# Designing a minibinder for CheW

The target is the chemotaxis protein CheW from Cyanophyceae: MASDPAAPADKSYQFLSFQLTPTLQALILTAELGEVLSLEASQIVPIFDQPKAVMGICNHRGEVLWIVDLAALLGLETLFAQNCRQHLSVMVIHRMQSHVGMAVQQVGQLIFCAASKIQPLPLSAIDLTPKLAFCLKGLYQNSDQKTLLVLDGAKILDLLKAD

The starting binder has 91 residues: GPSEEVTVNIRFRQDPDNPNVVTLTNEDTGASVTATVSDDGRDVDFDKDEARRVGLTDAEVEAIAQFDYKFLNLPNEMSAVIVRDADELDQ

The predicted pose of the binder on its target:
Amino acid sequence: MASDPAAPADKSYQFLSFQLTPTLQALILTAELGEVLSLEASQIVPIFDQPKAVMGICNHRGEVLWIVDLAALLGLETLFAQNCRQHLSVMVIHRMQSHVGMAVQQVGQLIFCAASKIQPLPLSAIDLTPKLAFCLKGLYQNSDQKTLLVLDGAKILDLLKAD
Amino acid sequence: GPSEEVTVNIRFRQDPDNPNVVTLTNEDTGASVTATVSDDGRDVDFDKDEARRVGLTDAEVEAIAQFDYKFLNLPNEMSAVIVRDADELDQ
Repeated sequence: MASDPAAPADKSYQFLSFQLTPTLQALILTAELGEVLSLEASQIVPIFDQPKAVMGICNHRGEVLWIVDLAALLGLETLFAQNCRQHLSVMVIHRMQSHVGMAVQQVGQLIFCAASKIQPLPLSAIDLTPKLAFCLKGLYQNSDQKTLLVLDGAKILDLLKAD
Repeated sequence: GPSEEVTVNIRFRQDPDNPNVVTLTNEDTGASVTATVSDDGRDVDFDKDEARRVGLTDAEVEAIAQFDYKFLNLPNEMSAVIVRDADELDQ
């Protein structure tokens, strides 16, 4: 069997880790993020007649930024029910001409790893809500054997538009 | 060499007076370098020879050159984990 010198490069990708719930950590590609903000919950102005996951709006650099409880959007326990702190981390997701801030308890670290390190979902081992499953790209198992959920920012935006 | 993941921790600290200046520190060794980041966060300039002289490895220098710095505005302190095969860190 001849070796193939043109094998595809296993490009490293950059992810931001974050706490989705007290027991679940997740990754999102930094290429899908515009920025990460630190925001006090009091800066979010609630808006009537919005889906449950929509926390409201805030002023960001003179413009309106919609803030969404990401755990709630994915069918998980809301930030409020998780005894959310006064300070939130907000990941701004950009796709085409849409952008929205995804509120989480806190962001973690930047993680650089090859795409081959992202594993497909095991069929039976994860208790996933349908919305969370829709938004998953795969799983990443770190050196401590902890599993992190790799999320798809485009699918998160699609989920928002469907609501 | 064996296929083994090695974690390297780099801490970013943005200069409080100049948001385009960042200090990058290996948390395990304390070695650090100061870099200047473009306004869009895509370009970084630092003295790679000095970085190596203060003890940053070639892998750390390459990782610093590849970071996406657009996240340094908030919070002004972050860390990174570099997941590489053990053979790649010998370079």

The site centers on the target's strand around Leu110 and Phe112, which pairs with the binder's strand 4. The binder's helix 2 and the following loop reach the target's Thr30 and Leu33 to Leu37.

All structures and binding changes here come from a computational model, not from measurement. Each variant mutates the best binder so far, called the template.

## Strand 4 and helix 2

Q: What happens when serine 79 goes to proline and valine 81 to threonine?

A: Predicted binding is about the same. Pro79 packs against the target's Gln109, while Thr81 takes over Ser79's hydrogen bond to it. The backbone pairing survives, and the template stands.

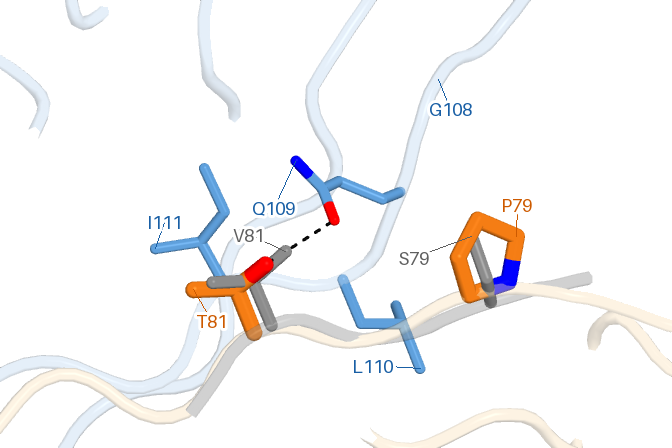
Serine 79 to proline and valine 81 to threonine near the target's Gln109 and Leu110, with old side chains gray, new ones orange and target residues blue. In every panel, a dashed line is a polar contact in that particular model; the text counts only contacts that most of the models share.

Q: How does phenylalanine 67 to asparagine fare in helix 2?

A: It is predicted to bind worse. Phe67 rests on the target's Phe112, and with asparagine the model finds no reliable pose. A small amide probably covers that ring poorly.

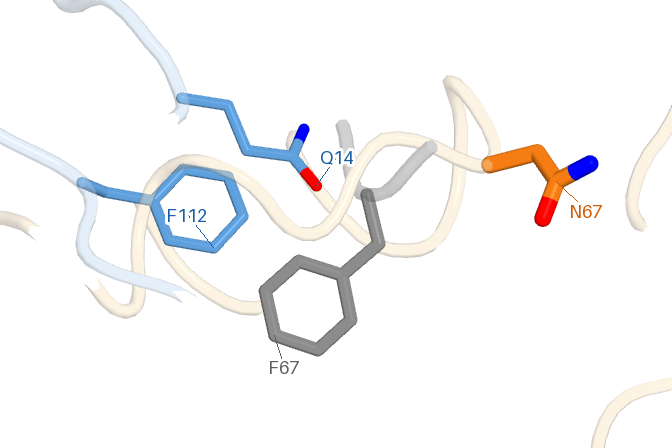
Phenylalanine 67 to asparagine, overlaid on the earlier pose, near the target's Gln14 and Phe112.

Q: What about serine 79 to glutamate?

A: Predicted affinity is higher, and this variant becomes the template. Like serine, Glu79 hydrogen-bonds to the target's Gln109 and pairs through its backbone with Leu110. The binder's Ala80 loosens against Leu110, so the contacts leave the gain unexplained.

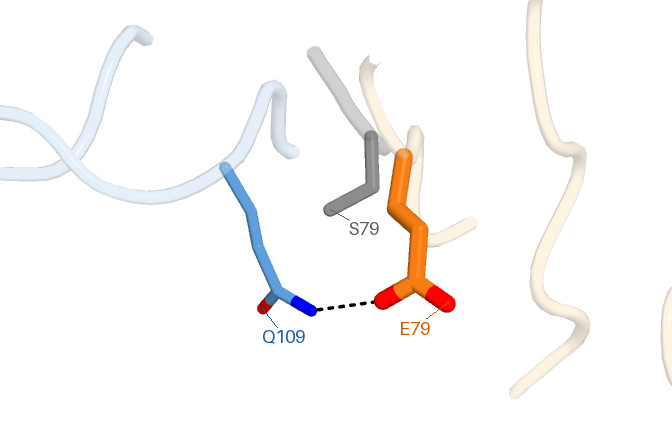
Serine 79 to glutamate beside the target's Gln109.

Q: What does alanine 63 to glycine do in helix 2?

A: It is strongly disfavored by the calculation. Ala63 packs against the target's Phe112 in the template, whereas the variant's placement is uncertain. Glycine removes that methyl group and may also loosen the helix.

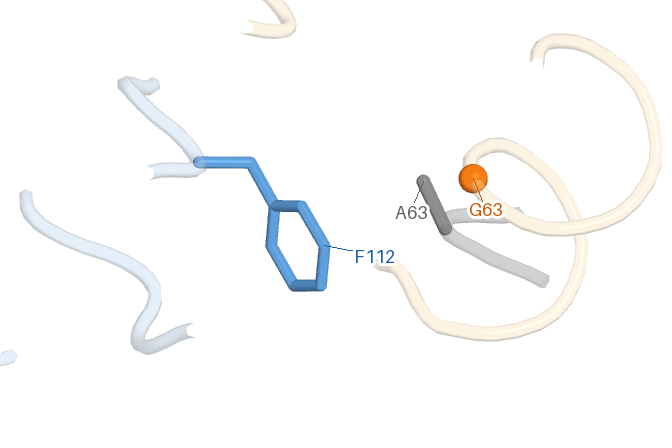
Alanine 63 to glycine beside the target's Phe112.

## The loop after helix 2 and the paired strand

Q: How do lysine 70 to arginine and phenylalanine 71 to leucine compare?

A: Predicted binding is much weaker, with no dependable pose. In the template, Lys70 hydrogen-bonds to the target's backbone at Thr30 and Leu33, and Phe71 lies across those residues, Val36 and Leu110. Leucine may cover too little, or arginine may fit differently.

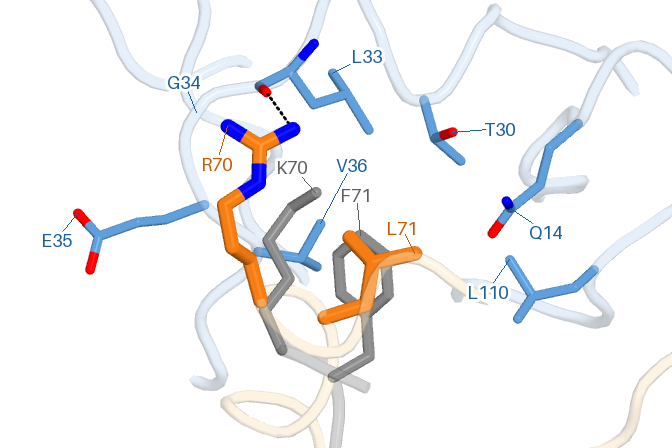
Lysine 70 to arginine and phenylalanine 71 to leucine near the target's Thr30, Leu33, Val36 and Leu110.

Q: What follows from phenylalanine 67 to methionine with leucine 74 to glutamine?

A: The variant is level with the template in silico and is not kept. Met67 still packs on the target's Phe112, suggesting that a ring is optional here. Leu74 sits against the target's Val36 and Leu37, whereas Gln74 only grazes Val36 and Ser38.

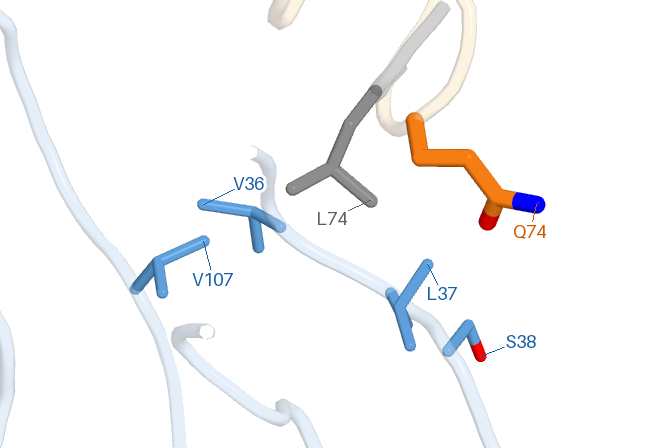
Leucine 74 to glutamine near the target's Val36, Leu37 and Ser38.

Q: And leucine 74 to isoleucine with alanine 80 to serine?

A: Predicted affinity is far lower, and the binder cannot be placed reliably. The template's Leu74 meets the target's Val36 and Leu37, while Ala80 just brushes Leu110. Isoleucine's branching or serine's polarity could be responsible.

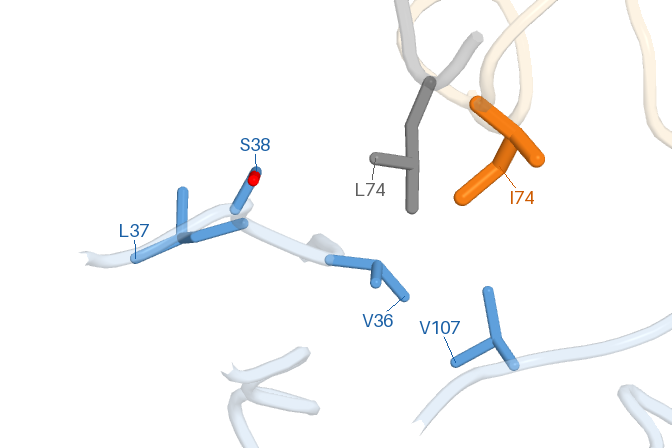
Leucine 74 to isoleucine, overlaid on the earlier pose, near the target's Val36 and Leu37.

Q: How does strand 4 respond to glutamate 79 to arginine and valine 81 to leucine?

A: The variant underperforms in silico. These positions pair with the target's Leu110 and Phe112 in the template, but now no clear pose emerges. Reversing the charge may matter, as may losing valine's strand-favoring branched shape.

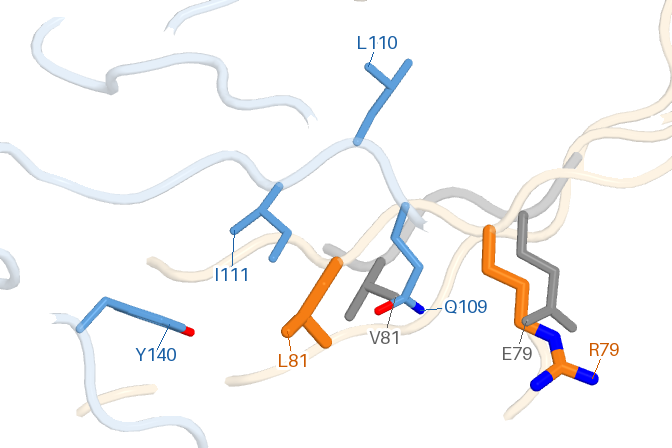
Glutamate 79 to arginine and valine 81 to leucine near the target's Gln109, Leu110 and Ile111.

Q: What does alanine 80 to methionine change?

A: Predicted affinity hardly moves, so the template stays. Despite its length, methionine only skims the target's Leu110, as alanine does. The binder's Glu5 and Phe67 add packing on the target's Lys117 and Leu110, respectively, without evident benefit.

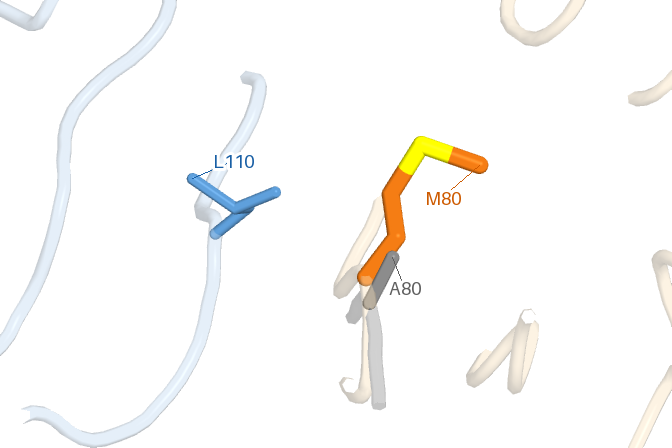
Alanine 80 to methionine beside the target's Leu110.

Q: What about glutamine 66 to histidine, in helix 2, with alanine 80 to tryptophan?

A: The pair is disfavored by the calculation. Trp80 does pack on the target's Leu110, but the binder's Phe71 loses that contact, and His66 touches the target's Phe112 more lightly than glutamine does. New hydrogen bonds from the binder's Glu5 to the target's Tyr140 and Ser143 apparently cannot compensate.

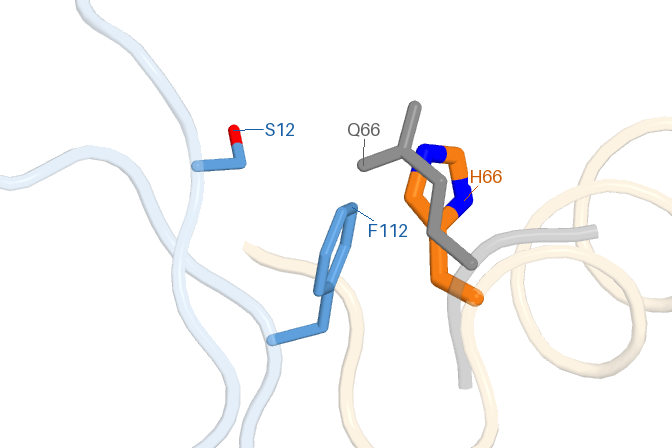
Glutamine 66 to histidine near the target's Ser12 and Phe112.

Q: Next, what of valine 81 to tryptophan and isoleucine 82 to valine?

A: The variant is predicted to bind much worse, and its pose is unresolved. Val81 pairs with the target's Leu110 and Phe112, while Ile82 lightly touches Phe112. Tryptophan's bulk may crowd the pairing, though neither mutation is tested alone.

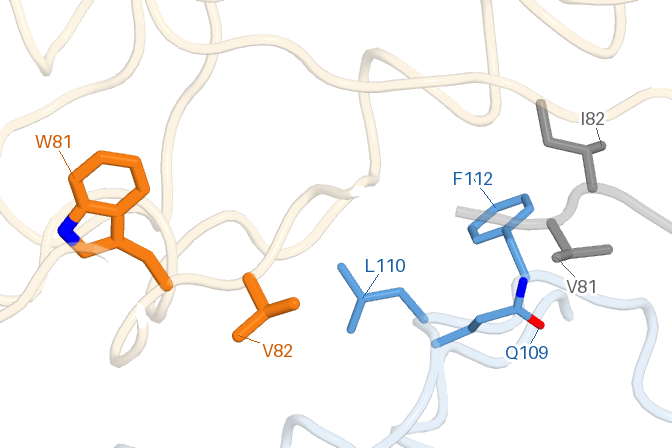
Valine 81 to tryptophan and isoleucine 82 to valine, overlaid on the earlier pose, near the target's Leu110 and Phe112.

## Around Leu110 and Phe112, and the binder's ends

Q: What comes of tyrosine 69 to phenylalanine, in helix 2, with leucine 72 to proline in the loop?

A: The variant outperforms in silico and becomes the template. Neither old residue holds a steady contact, but Phe69 packs on the target's Leu110 and Pro72 on its Glu35. Meanwhile the binder's Phe71 leaves the target's Thr30, Leu33 and Leu110. Dropping the hydroxyl may suit the nonpolar surface, and proline may stiffen the loop.

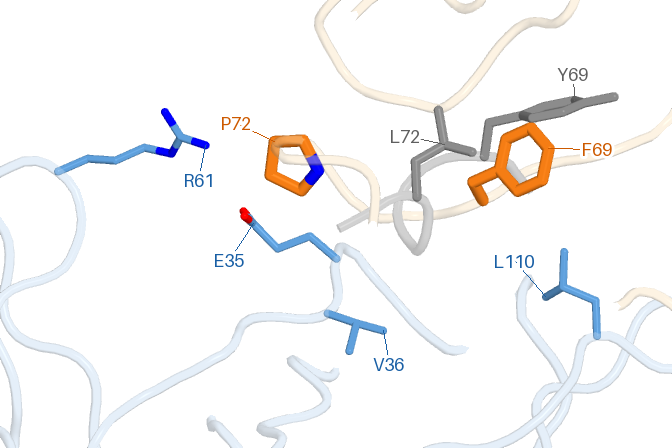
Tyrosine 69 to phenylalanine and leucine 72 to proline near the target's Glu35 and Leu110, with the old binder overlaid on the new pose.

Q: How do glutamine 66 to arginine and valine 83 to threonine fare?

A: Predicted binding is far weaker, without a trustworthy pose. The template's Gln66 grazes the target's Ser12, Gln14 and Phe112, while Val83 pairs with Phe112 and packs on Cys113. This variant alone cannot separate the two effects.

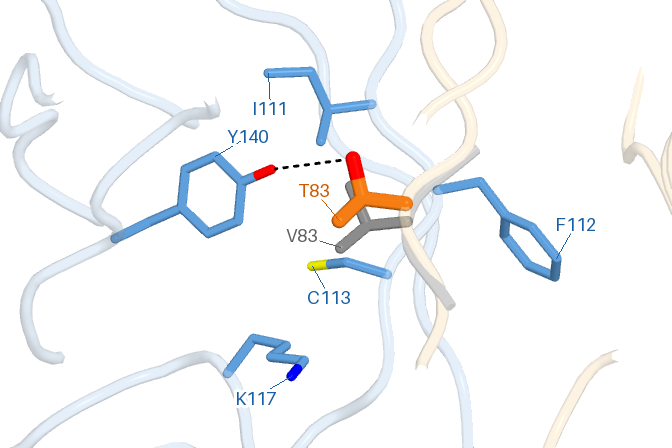
Valine 83 to threonine near the target's Phe112 and Cys113.

Q: What about phenylalanine 67 to leucine with methionine 78 to arginine?

A: The calculation strongly disfavors them and settles on no firm pose. Phe67 covers the target's Phe112, and Met78, in strand 4, lies against the target's Gln109 and Leu110. A charge may suit that partly nonpolar spot poorly, or leucine may be the wrong shape.

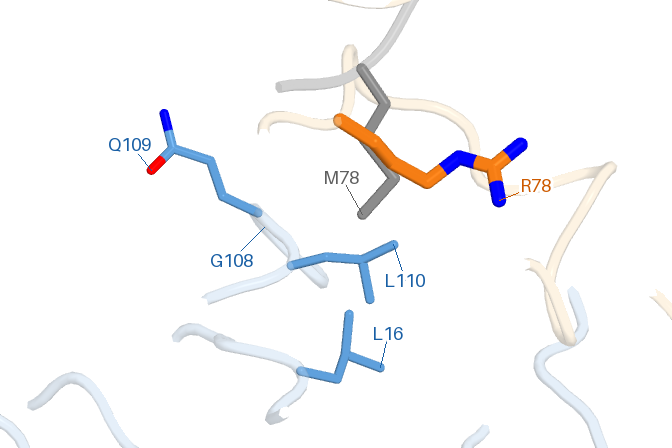
Methionine 78 to arginine near the target's Gln109 and Leu110.

Q: What happens with glycine 1 to serine and glutamate 88 to aspartate, near the binder's ends?

A: Predicted affinity is lower. Neither position steadily touches the target before or after, so the contacts offer no explanation.

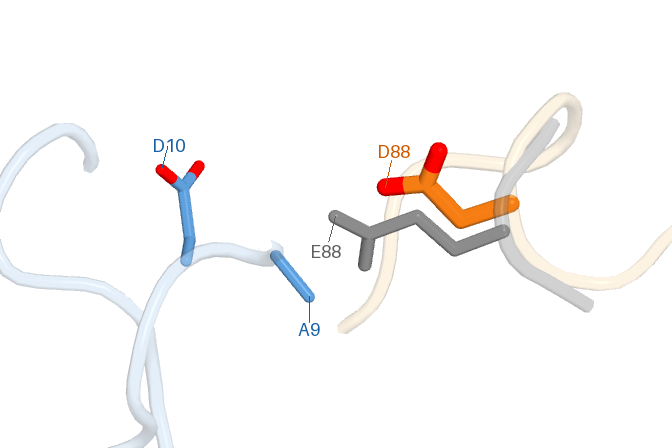
Glutamate 88 to aspartate near the target's Ala9 and Asp10.

Q: And aspartate 68 to lysine, in helix 2, with valine 83 to threonine?

A: Predicted binding is much stronger, making this the template. Asp68's backbone hydrogen bond to the target's Gln14 disappears, and Lys68 has no lasting partner. Thr83 keeps the pairing with the target's Phe112 but not the packing on Cys113.

The pose shifts: the binder's Ala63 and Ile64 settle on the target's Phe112 as Phe67 leaves it, and Phe12 meets the target's Leu110 as Phe69 withdraws. This repacking may explain the gain. Since Thr83 also appears in a strongly disfavored variant, its effect seems to depend on its companions.

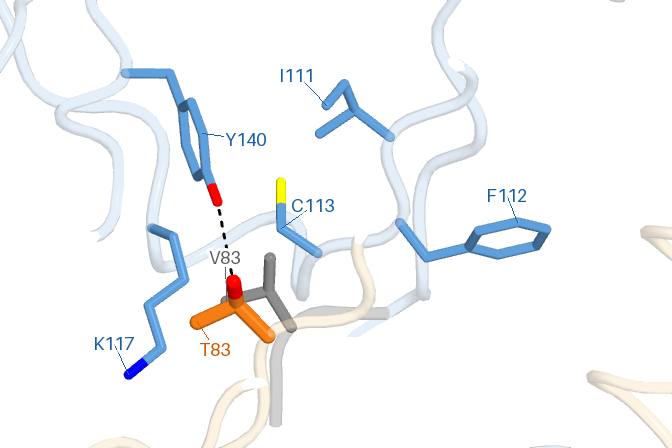
Valine 83 to threonine near the target's Ile111, Phe112 and Cys113.

## The whole interface

The best design carries Lys68, Phe69, Pro72, Glu79 and Thr83, and is predicted to bind far better than the starting binder: GPSEEVTVNIRFRQDPDNPNVVTLTNEDTGASVTATVSDDGRDVDFDKDEARRVGLTDAEVEAIAQFKFKFPNLPNEMEAVITRDADELDQ

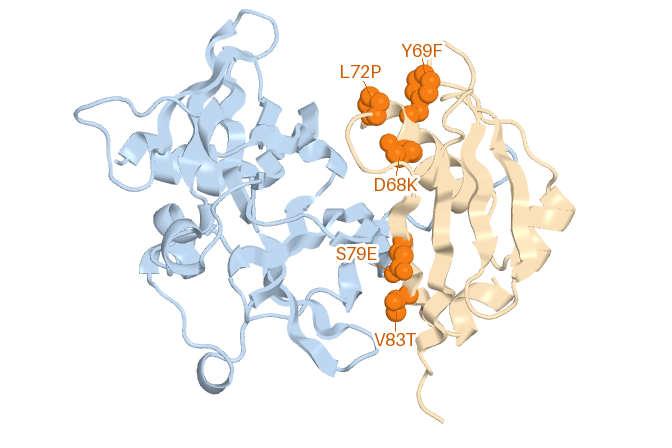
The final complex, with the target pale blue, the binder pale orange and side chains that differ from the start as orange spheres.

The predictions favor a binder strand that pairs with the target's Leu110 and Phe112 through positions 79, 81 and 83. Glutamate at 79 hydrogen-bonds to the target's Gln109, and compact, branched residues suit 81 and 83.

They also favor nonpolar cover. The binder's Ala63, Ile64 and Ile82 lie on the target's Phe112, its Phe12, Phe67 and Ala80 on the target's Leu110, and its Phe71 and Leu74 on the target's Val36. At the margins, the binder's Lys70 hydrogen-bonds to the backbone of the target's Leu33, and its Glu5 forms a salt bridge with the target's Lys117.

The clearest mutations to avoid, by the calculation, are glycine at binder position 63 and asparagine at 67. Tryptophan at 80 or 81 and arginine at 66, 70, 78 or 79 also warrant caution, although each appears only alongside another mutation.